Mutations in a minibinder against a Pseudomonas ATP-dependent zinc protease

The target is an ATP-dependent zinc protease from Pseudomonas, or possibly one domain of it.

Target sequence: MRNLVPSPQITATLALCAALFSTGVMANQPQIYGLHEKVSLHELALELPAKLDTGAETASLSAKNIEMFKRDGGEWVRFQVGLDNAKQAPIIEKPLARMSYIKRRADDRQPGDKQLYSARPVVEMDICVGDELKNIEVNLTDRSAFEFPLLIGSTALKEFNAAVSPGVRYSAGQPSCTQAS

Starting minibinder sequence: QSTLARAKARARAVIRRRAERRRRGGSEEDEAEFRREMQEIRRDTKDSLTEEEKEELEEQIEEVVEELDAQQ

Predicted structure:
């Protein structure tokens, strides 16, 4: 009769492992998003309409007053999100992840130009679509002429395990991420 | 001239005027006017352009912006 009772910790561990395996199998289905979705810049509690563009590689966020600077031996970017009527848009400072060089279209190259690129700083942002929160790279540029302040490109779509349906809009609903970043 | 061609021409003119205002030290009021002008183009064409034509309009806008940025 002595020491015949199995440890509660061993029993709880086995049950937990079984639940995790079942959950993992179900998580492989793609998320179906529309061509347009409501997105949150989670760290700012800022909601934006976004275009989901499988033809673009890197996401692009509208920004103004973009300034490169040095801090603690590294390169940093200071900017504000390019919002309509955004006198009070917060100033954001983030480490520079990299520079992105967007090759100009061939038909607007001038004589003598061998390589002509538009350069954009890239930073990491916590972005929420539906209930999925991901840390993604965004390049920063003035998008005030464009319909959408945020473009979600193919690299980010892979992080979201997303498929885009061109006939659907705003199917993910209100961003509802609760995860602390 | 088609509805799409007129919309493209209108958008180009608006973007060029905005670039000129910025060269003269453009104000926040100038930027608000630009945003209103772009909204009006999109509103005026919402029901008269197909979705493919709206995408072509947006591509033209991107090209004009890139053209003007290259001149800076």
């Amino acid at each position: 009769m002595r020491n015949l009772v199995p440890s509660p910790q061993i029993t709880a561990t086995l049950a937990l492992c079984a639940a995790l395996f079942s959950t993992g199998v179900m998580a492989n289905q793609p998320q179906i998003y529309g061509l347009h979705e409501k997105v949150s810049l989670h760290e700012l509690a800022l909601e934006l309409p976004a275009k989901l563009d499988t033809g673009a590689e890197t996401a692009s966020l509208s920004a103004k007053n973009i300034e490169m600077f040095k801090r603690d031996g590294g390169e940093w970017v200071r900017f504000q999100v390019g919002l309509d009527n955004a006198k009070q848009a917060p100033i954001i400072e983030k480490p520079l992840a990299r520079m992105s060089y967007i090759k100009r279209r061939a038909d607007d190259r001038q004589p003598g130009d061998k390589q002509l690129y538009s350069a954009r700083p890239v930073v990491e942002m916590d972005i929420c679509v539906g209930d999925e929160l991901k840390n993604i790279e965004v390049n920063l540029t003035d998008r005030s002429a464009f319909e959408f302040p945020l473009l979600i490109g193919s690299t980010a779509l892979k992080e979201f395990n997303a498929a885009v349906s061109p006939g659907v809009r705003y199917s993910a609903g209100q961003p509802s991420c609760t995860q602390a970043s | 001239q088609s509805t799409l061609a007129r919309a493209k021409a209108r958008a180009r003119a608006v973007i060029r005027r905005r670039a000129e205002r910025r060269r003269r030290g453009g104000s926040e009021e100038d930027e608000a006017e630009f945003r209103r002008e772009m909204q009006e183009i999109r509103r005026d064409t919402k029901d008269s352009l197909t979705e493919e034509e709206k995408e072509e309009l947006e591509e033209q806008i991107e090209e004009v912006v890139e053209e003007l940025d290259a001149q800076q």

All structures and binding effects described here are model predictions, and experiments could show otherwise.

Trial 1 makes the mutation E66L in helix 3 of the starting binder, which serves as the first reference. E66 forms a salt bridge with target R120. Predicted affinity falls sharply. The variant cannot be placed reliably on the target, so its contacts are unknown. Leucine has no charge to pair with an arginine, and losing that pairing may loosen this end of the helix from the target.

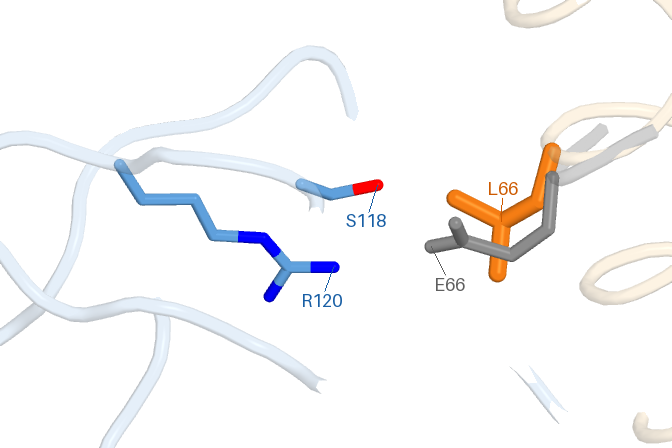
E66L near target S118 and R120, with the variant laid onto the reference pose, the old side chain in gray, the new one in orange and target residues in blue. Here and below, any dashes link polar atoms that lie close in one sampled model; the text counts only contacts that most of the models share.

Trial 2 replaces the same glutamate, the partner of target R120, through E66T. This variant ranks far worse than the reference and has no dependable binding mode. Threonine is polar, but it is short, uncharged and less suited to a helix. Together with the leucine result, this suggests that the position needs the reach and charge of glutamate.

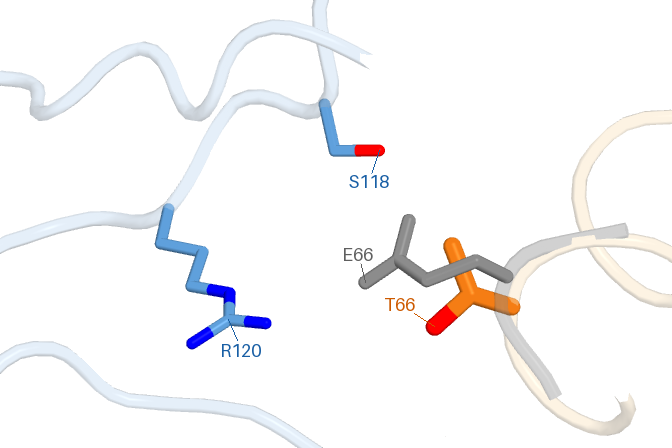
E66T laid onto the reference pose, with target S118 and R120.

Trial 3 introduces E63W, also in helix 3, where the glutamate makes a salt bridge with target R105. The mutation is expected to reduce affinity greatly. The model leaves the arrangement of the complex uncertain. Tryptophan both removes a charge and adds a large double ring beside a highly charged stretch of the target, and this trial cannot tell which matters more.

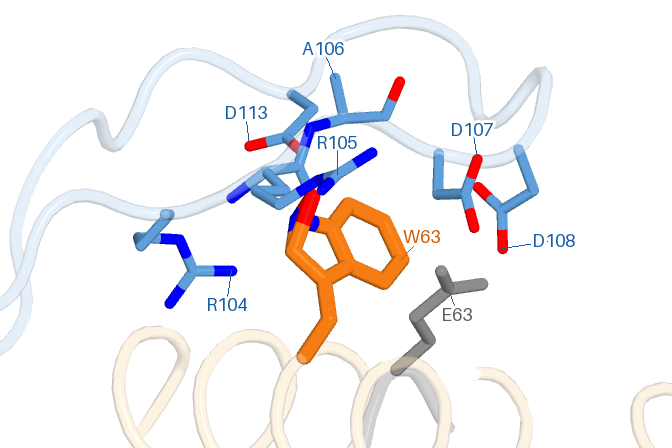
E63W beside target R104, R105, A106, D107, D108 and D113.

Trial 4 tests F34Y in helix 2, where the phenylalanine rests against target A145. The result is a large drop in predicted affinity, and no well-defined complex emerges. Tyrosine adds only a hydroxyl, so the site may have little room, or may offer no partner for a polar group at the tip of the ring.

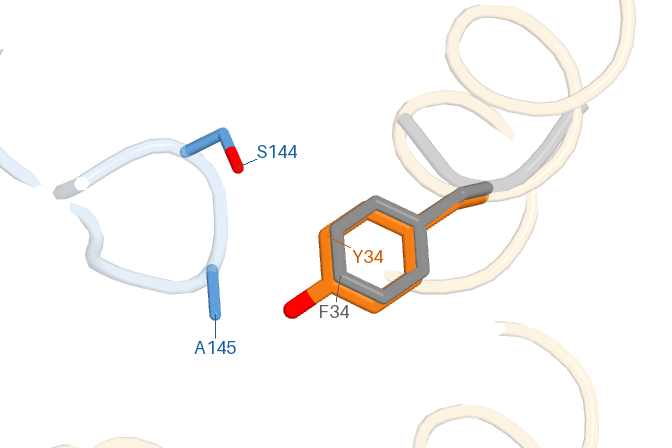
F34Y superposed on the reference pose, near target S144 and A145.

In trial 5, V64E changes a helix 3 valine that has no persistent contact with the target. The variant ranks far worse, and its position on the target is unresolved. Interface contacts do not explain this. One possibility is that the valine helps hold the binder's helices together and that a charge disturbs their packing.

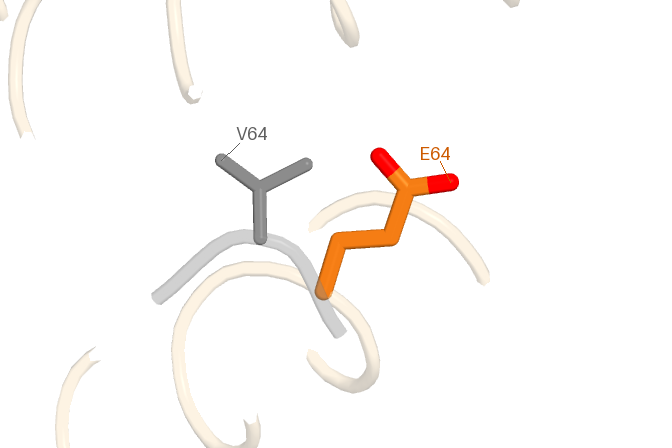
V64E, with no target residue close enough to be drawn.

Trial 6 makes R35K in helix 2, where the arginine lies against target D84. Predicted affinity falls. K35 forms a salt bridge with D84, and the binder shifts on the target. A new ion pair is thus no guarantee of improvement. The broad, flat guanidinium group of arginine may fit this loop in a way that the compact amine of lysine cannot.

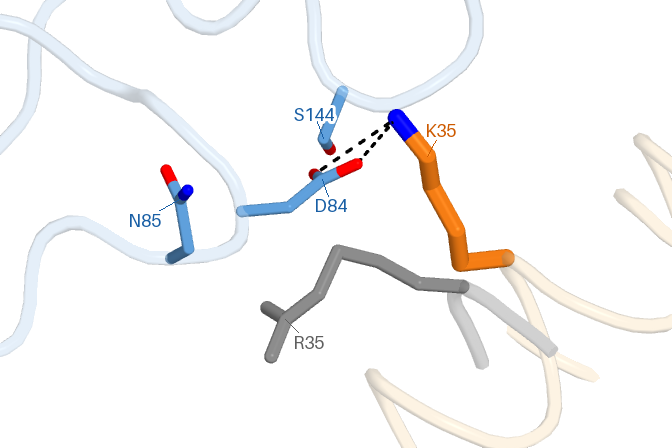
R35K with target D84, N85 and S144.

Trial 7 combines K54L and E63Y in helix 3. K54 makes no regular contact with the target, while E63 pairs with target R105. The double mutant ranks better and becomes the reference, so both mutations are carried forward. Neither L54 nor Y63 keeps a consistent hold on the target in this model, which leaves the gain unexplained by contacts, and neither can be credited alone. The salt bridge from position 63 is evidently dispensable in this setting. The earlier tryptophan result may therefore reflect its bulk or the absence of L54.

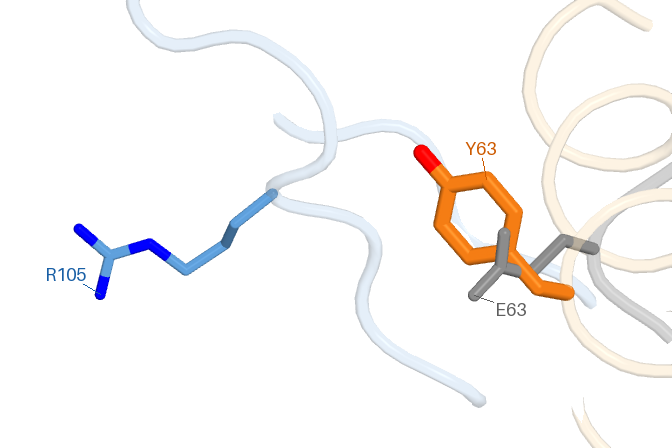
E63Y next to target R105.

Trial 8 applies F34V to the new reference, replacing the ring that sits on target A145. Predicted affinity drops steeply. V34 has no lasting contact with the target, and the binder adopts a different pose. Valine is hydrophobic but probably too short to fill the space. Considered alongside tyrosine, it suggests that the site needs both the size and the wholly nonpolar character of phenylalanine.

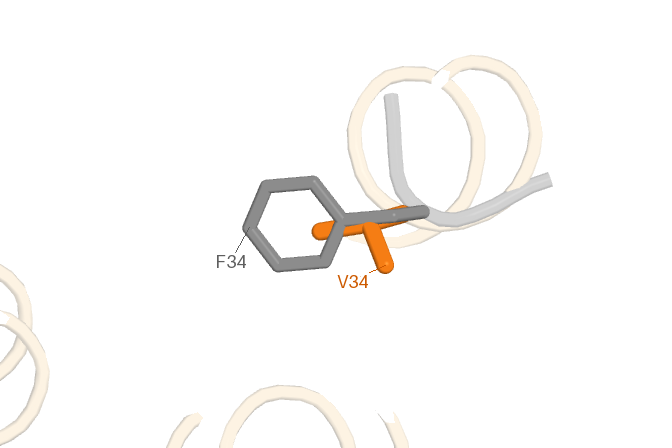
F34V with the reference binder laid onto the variant's pose, where no target residue is near enough to be drawn.

Trial 9 pairs E55R with E66I in helix 3. E55 forms a salt bridge with target K51, and in the current reference E66 lies against target R104 and makes a backbone hydrogen bond with it. The pair is expected to reduce affinity by a wide margin. The binder docks differently, with R55 bridging to target D53 and I66 no longer in regular contact. Reversing the charge near K51 could favor this rearrangement, but isoleucine also removes a glutamate whose earlier replacements fare badly. Either mutation, or both, may be responsible.

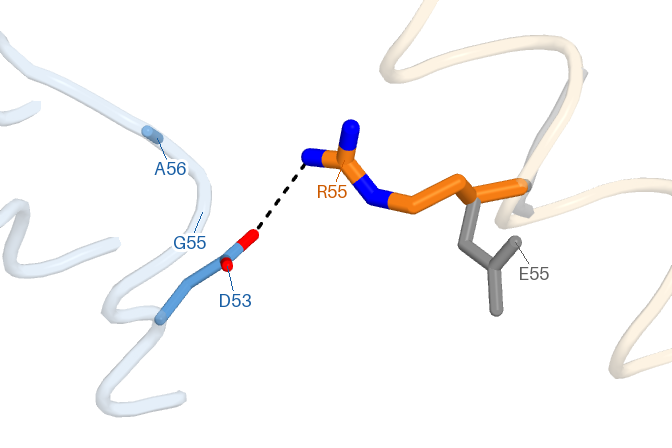
E55R with target D53, G55 and A56, showing the reference binder laid onto the variant's pose.

Trial 10 introduces E31L in helix 2 and V65Y in helix 3. E31 has no sustained contact with the target, and V65 leans on target F146. This variant ranks far worse, and the model does not settle on a binding mode. A tyrosine in place of the small valine could crowd the loop that carries F146, although an effect of E31L cannot be excluded.

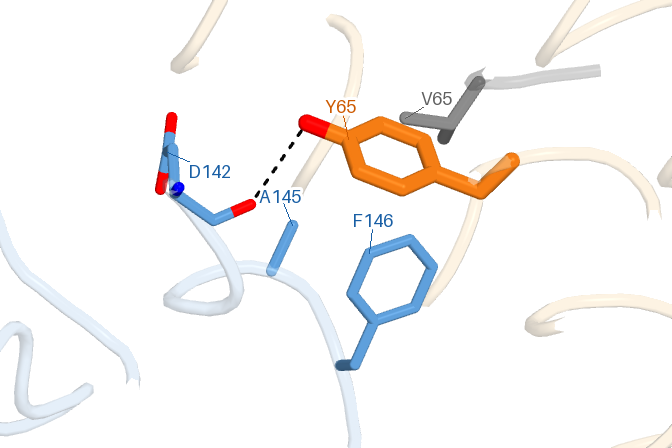
V65Y near target D142, A145 and F146.

Trial 11 makes F34Q, at the binder position that covers target A145. A large loss of predicted affinity follows, with no trustworthy placement of the binder. Glutamine is longer than valine, but it is flexible and polar, a poor match for an alanine methyl group. All three substitutions are consistent with a snug, nonpolar site suited to the phenylalanine ring.

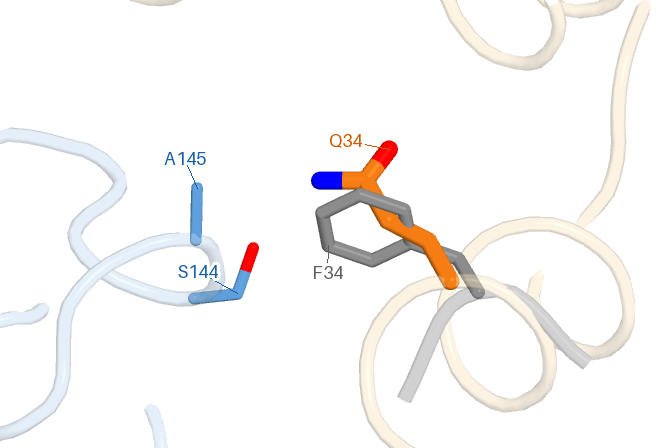
F34Q laid onto the reference pose, beside target S144 and A145.

Trial 12 combines E28Q and R35H in helix 2. E28 does not consistently touch the target, whereas R35 rests on target D84. The combination ranks worse. Q28 likewise makes no regular contact, and H35 lies against target D84 and S144. Histidine is shorter than arginine and mostly neutral, so it may complement the aspartate less well. That would agree with a preference for arginine here, but the two mutations are not tested separately.

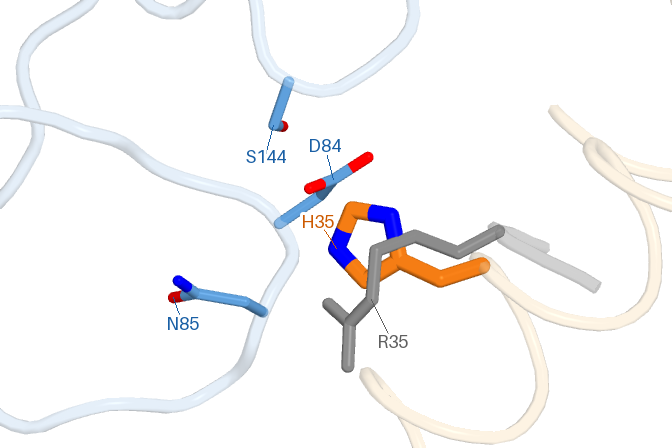
R35H with target D84, N85 and S144.

Trial 13 substitutes the same arginine, the neighbor of target D84, through R35Y. Predicted affinity falls far below that of the reference, and the docking becomes uncertain. Tyrosine brings a rigid, uncharged ring to an acidic loop. Since lysine keeps the charge and histidine keeps a flat polar group, yet neither variant matches its reference, the site probably favors arginine's combination of length, shape and charge.

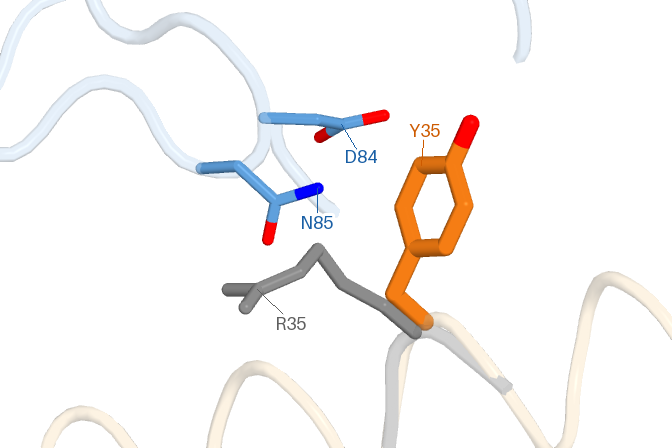
R35Y superposed on the reference pose, with target D84 and N85.

Trial 14 joins F34V in helix 2 with E62L in helix 3. F34 contacts target A145, and E62 lies along target F146. The double mutant ranks far worse and yields no reliable model of the complex. F34V alone already causes a large predicted loss, so little can be inferred about leucine at position 62, except that it does not compensate.

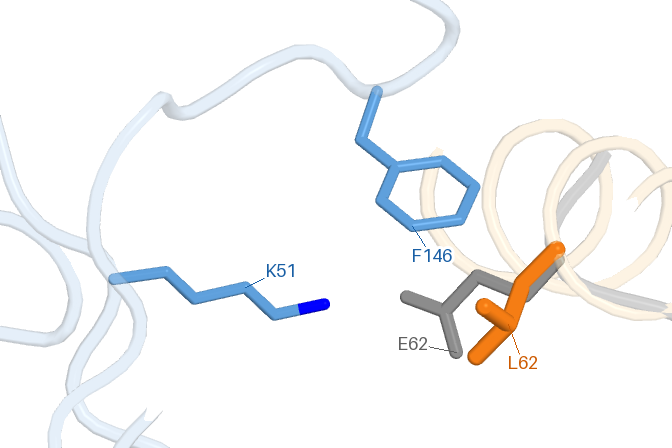
E62L laid onto the reference pose, near target K51 and F146.

Trial 15 makes R42W in helix 2. R42 donates a hydrogen bond to the backbone of target A145 and rests against target E147. The mutation is expected to enhance affinity, and the variant becomes the reference. W42 keeps the hydrogen bond and the contact with E147, and also lies against target F146. The indole probably suits this loop because it offers an NH donor and a broad aromatic face in one side chain.

The binder also shifts on the target. Binder F34 and R35 now reach target S144, and R35 gains a salt bridge with target D84. The salt bridge between binder E55 and target K51 is lost, as is the contact between binder V65 and target F146, while binder E58 no longer sits close to the like charge of target E147. Some of the predicted gain may come from this resettling of the interface.

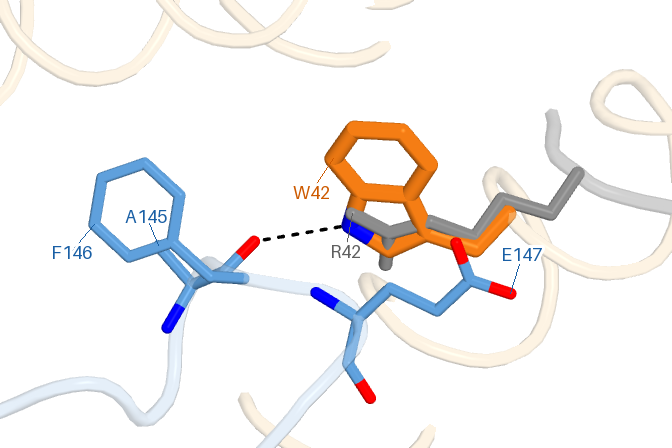
R42W with target A145, F146 and E147.

The best design overall carries R42W, K54L and E63Y. It ranks far better than the starting binder, and its interface is predicted with confidence.

Final minibinder sequence: QSTLARAKARARAVIRRRAERRRRGGSEEDEAEFRREMQEIWRDTKDSLTEEELEELEEQIEYVVEELDAQQ

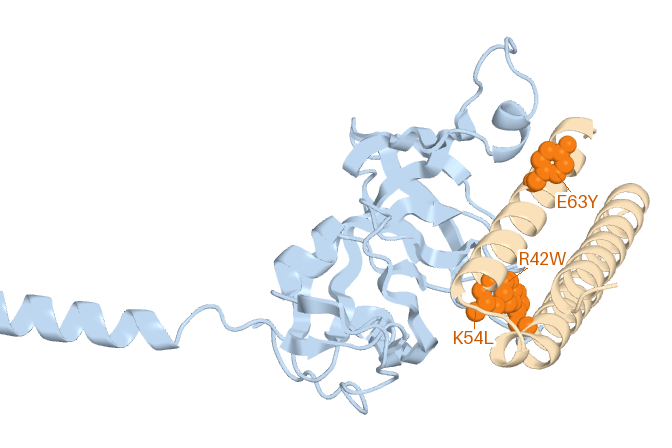
The whole final complex, with the target in pale blue, the binder in pale orange and the side chains that differ from the start as orange spheres.

The predictions favor a binder that covers the target loop from S144 to E147 with closely fitted side chains. Binder position 34 prefers phenylalanine against target S144 and A145, and position 42 does better with tryptophan, which combines a backbone hydrogen bond with aromatic packing. In the final model, binder M38 also covers A145, Q39 hydrogen bonds to the loop's backbone, and E58, I61 and E62 surround target F146.

Complementary charges border this core. Position 35 favors arginine opposite target D84. Binder R18 and R22 pair with target D142, K46 with E147, E51 with R169, E58 with K51 and E62 with R105, although these pairings are not tested individually. Position 66 favors glutamate, which in the final model hydrogen bonds to the backbone of target R104 to A106. Nearby, binder Y63 now rests on target A106 and R109, while the contribution of L54 remains unresolved.

The predictions argue against smaller or more polar residues at position 34, replacements for R35 or E66, tryptophan at 63 and glutamate at 64. E55R and V65Y also warrant caution, though each is tested only with another mutation. Overall, the favored design keeps its fitted side chains and adds aromatic surface where the existing hydrogen bond to the target loop can be preserved.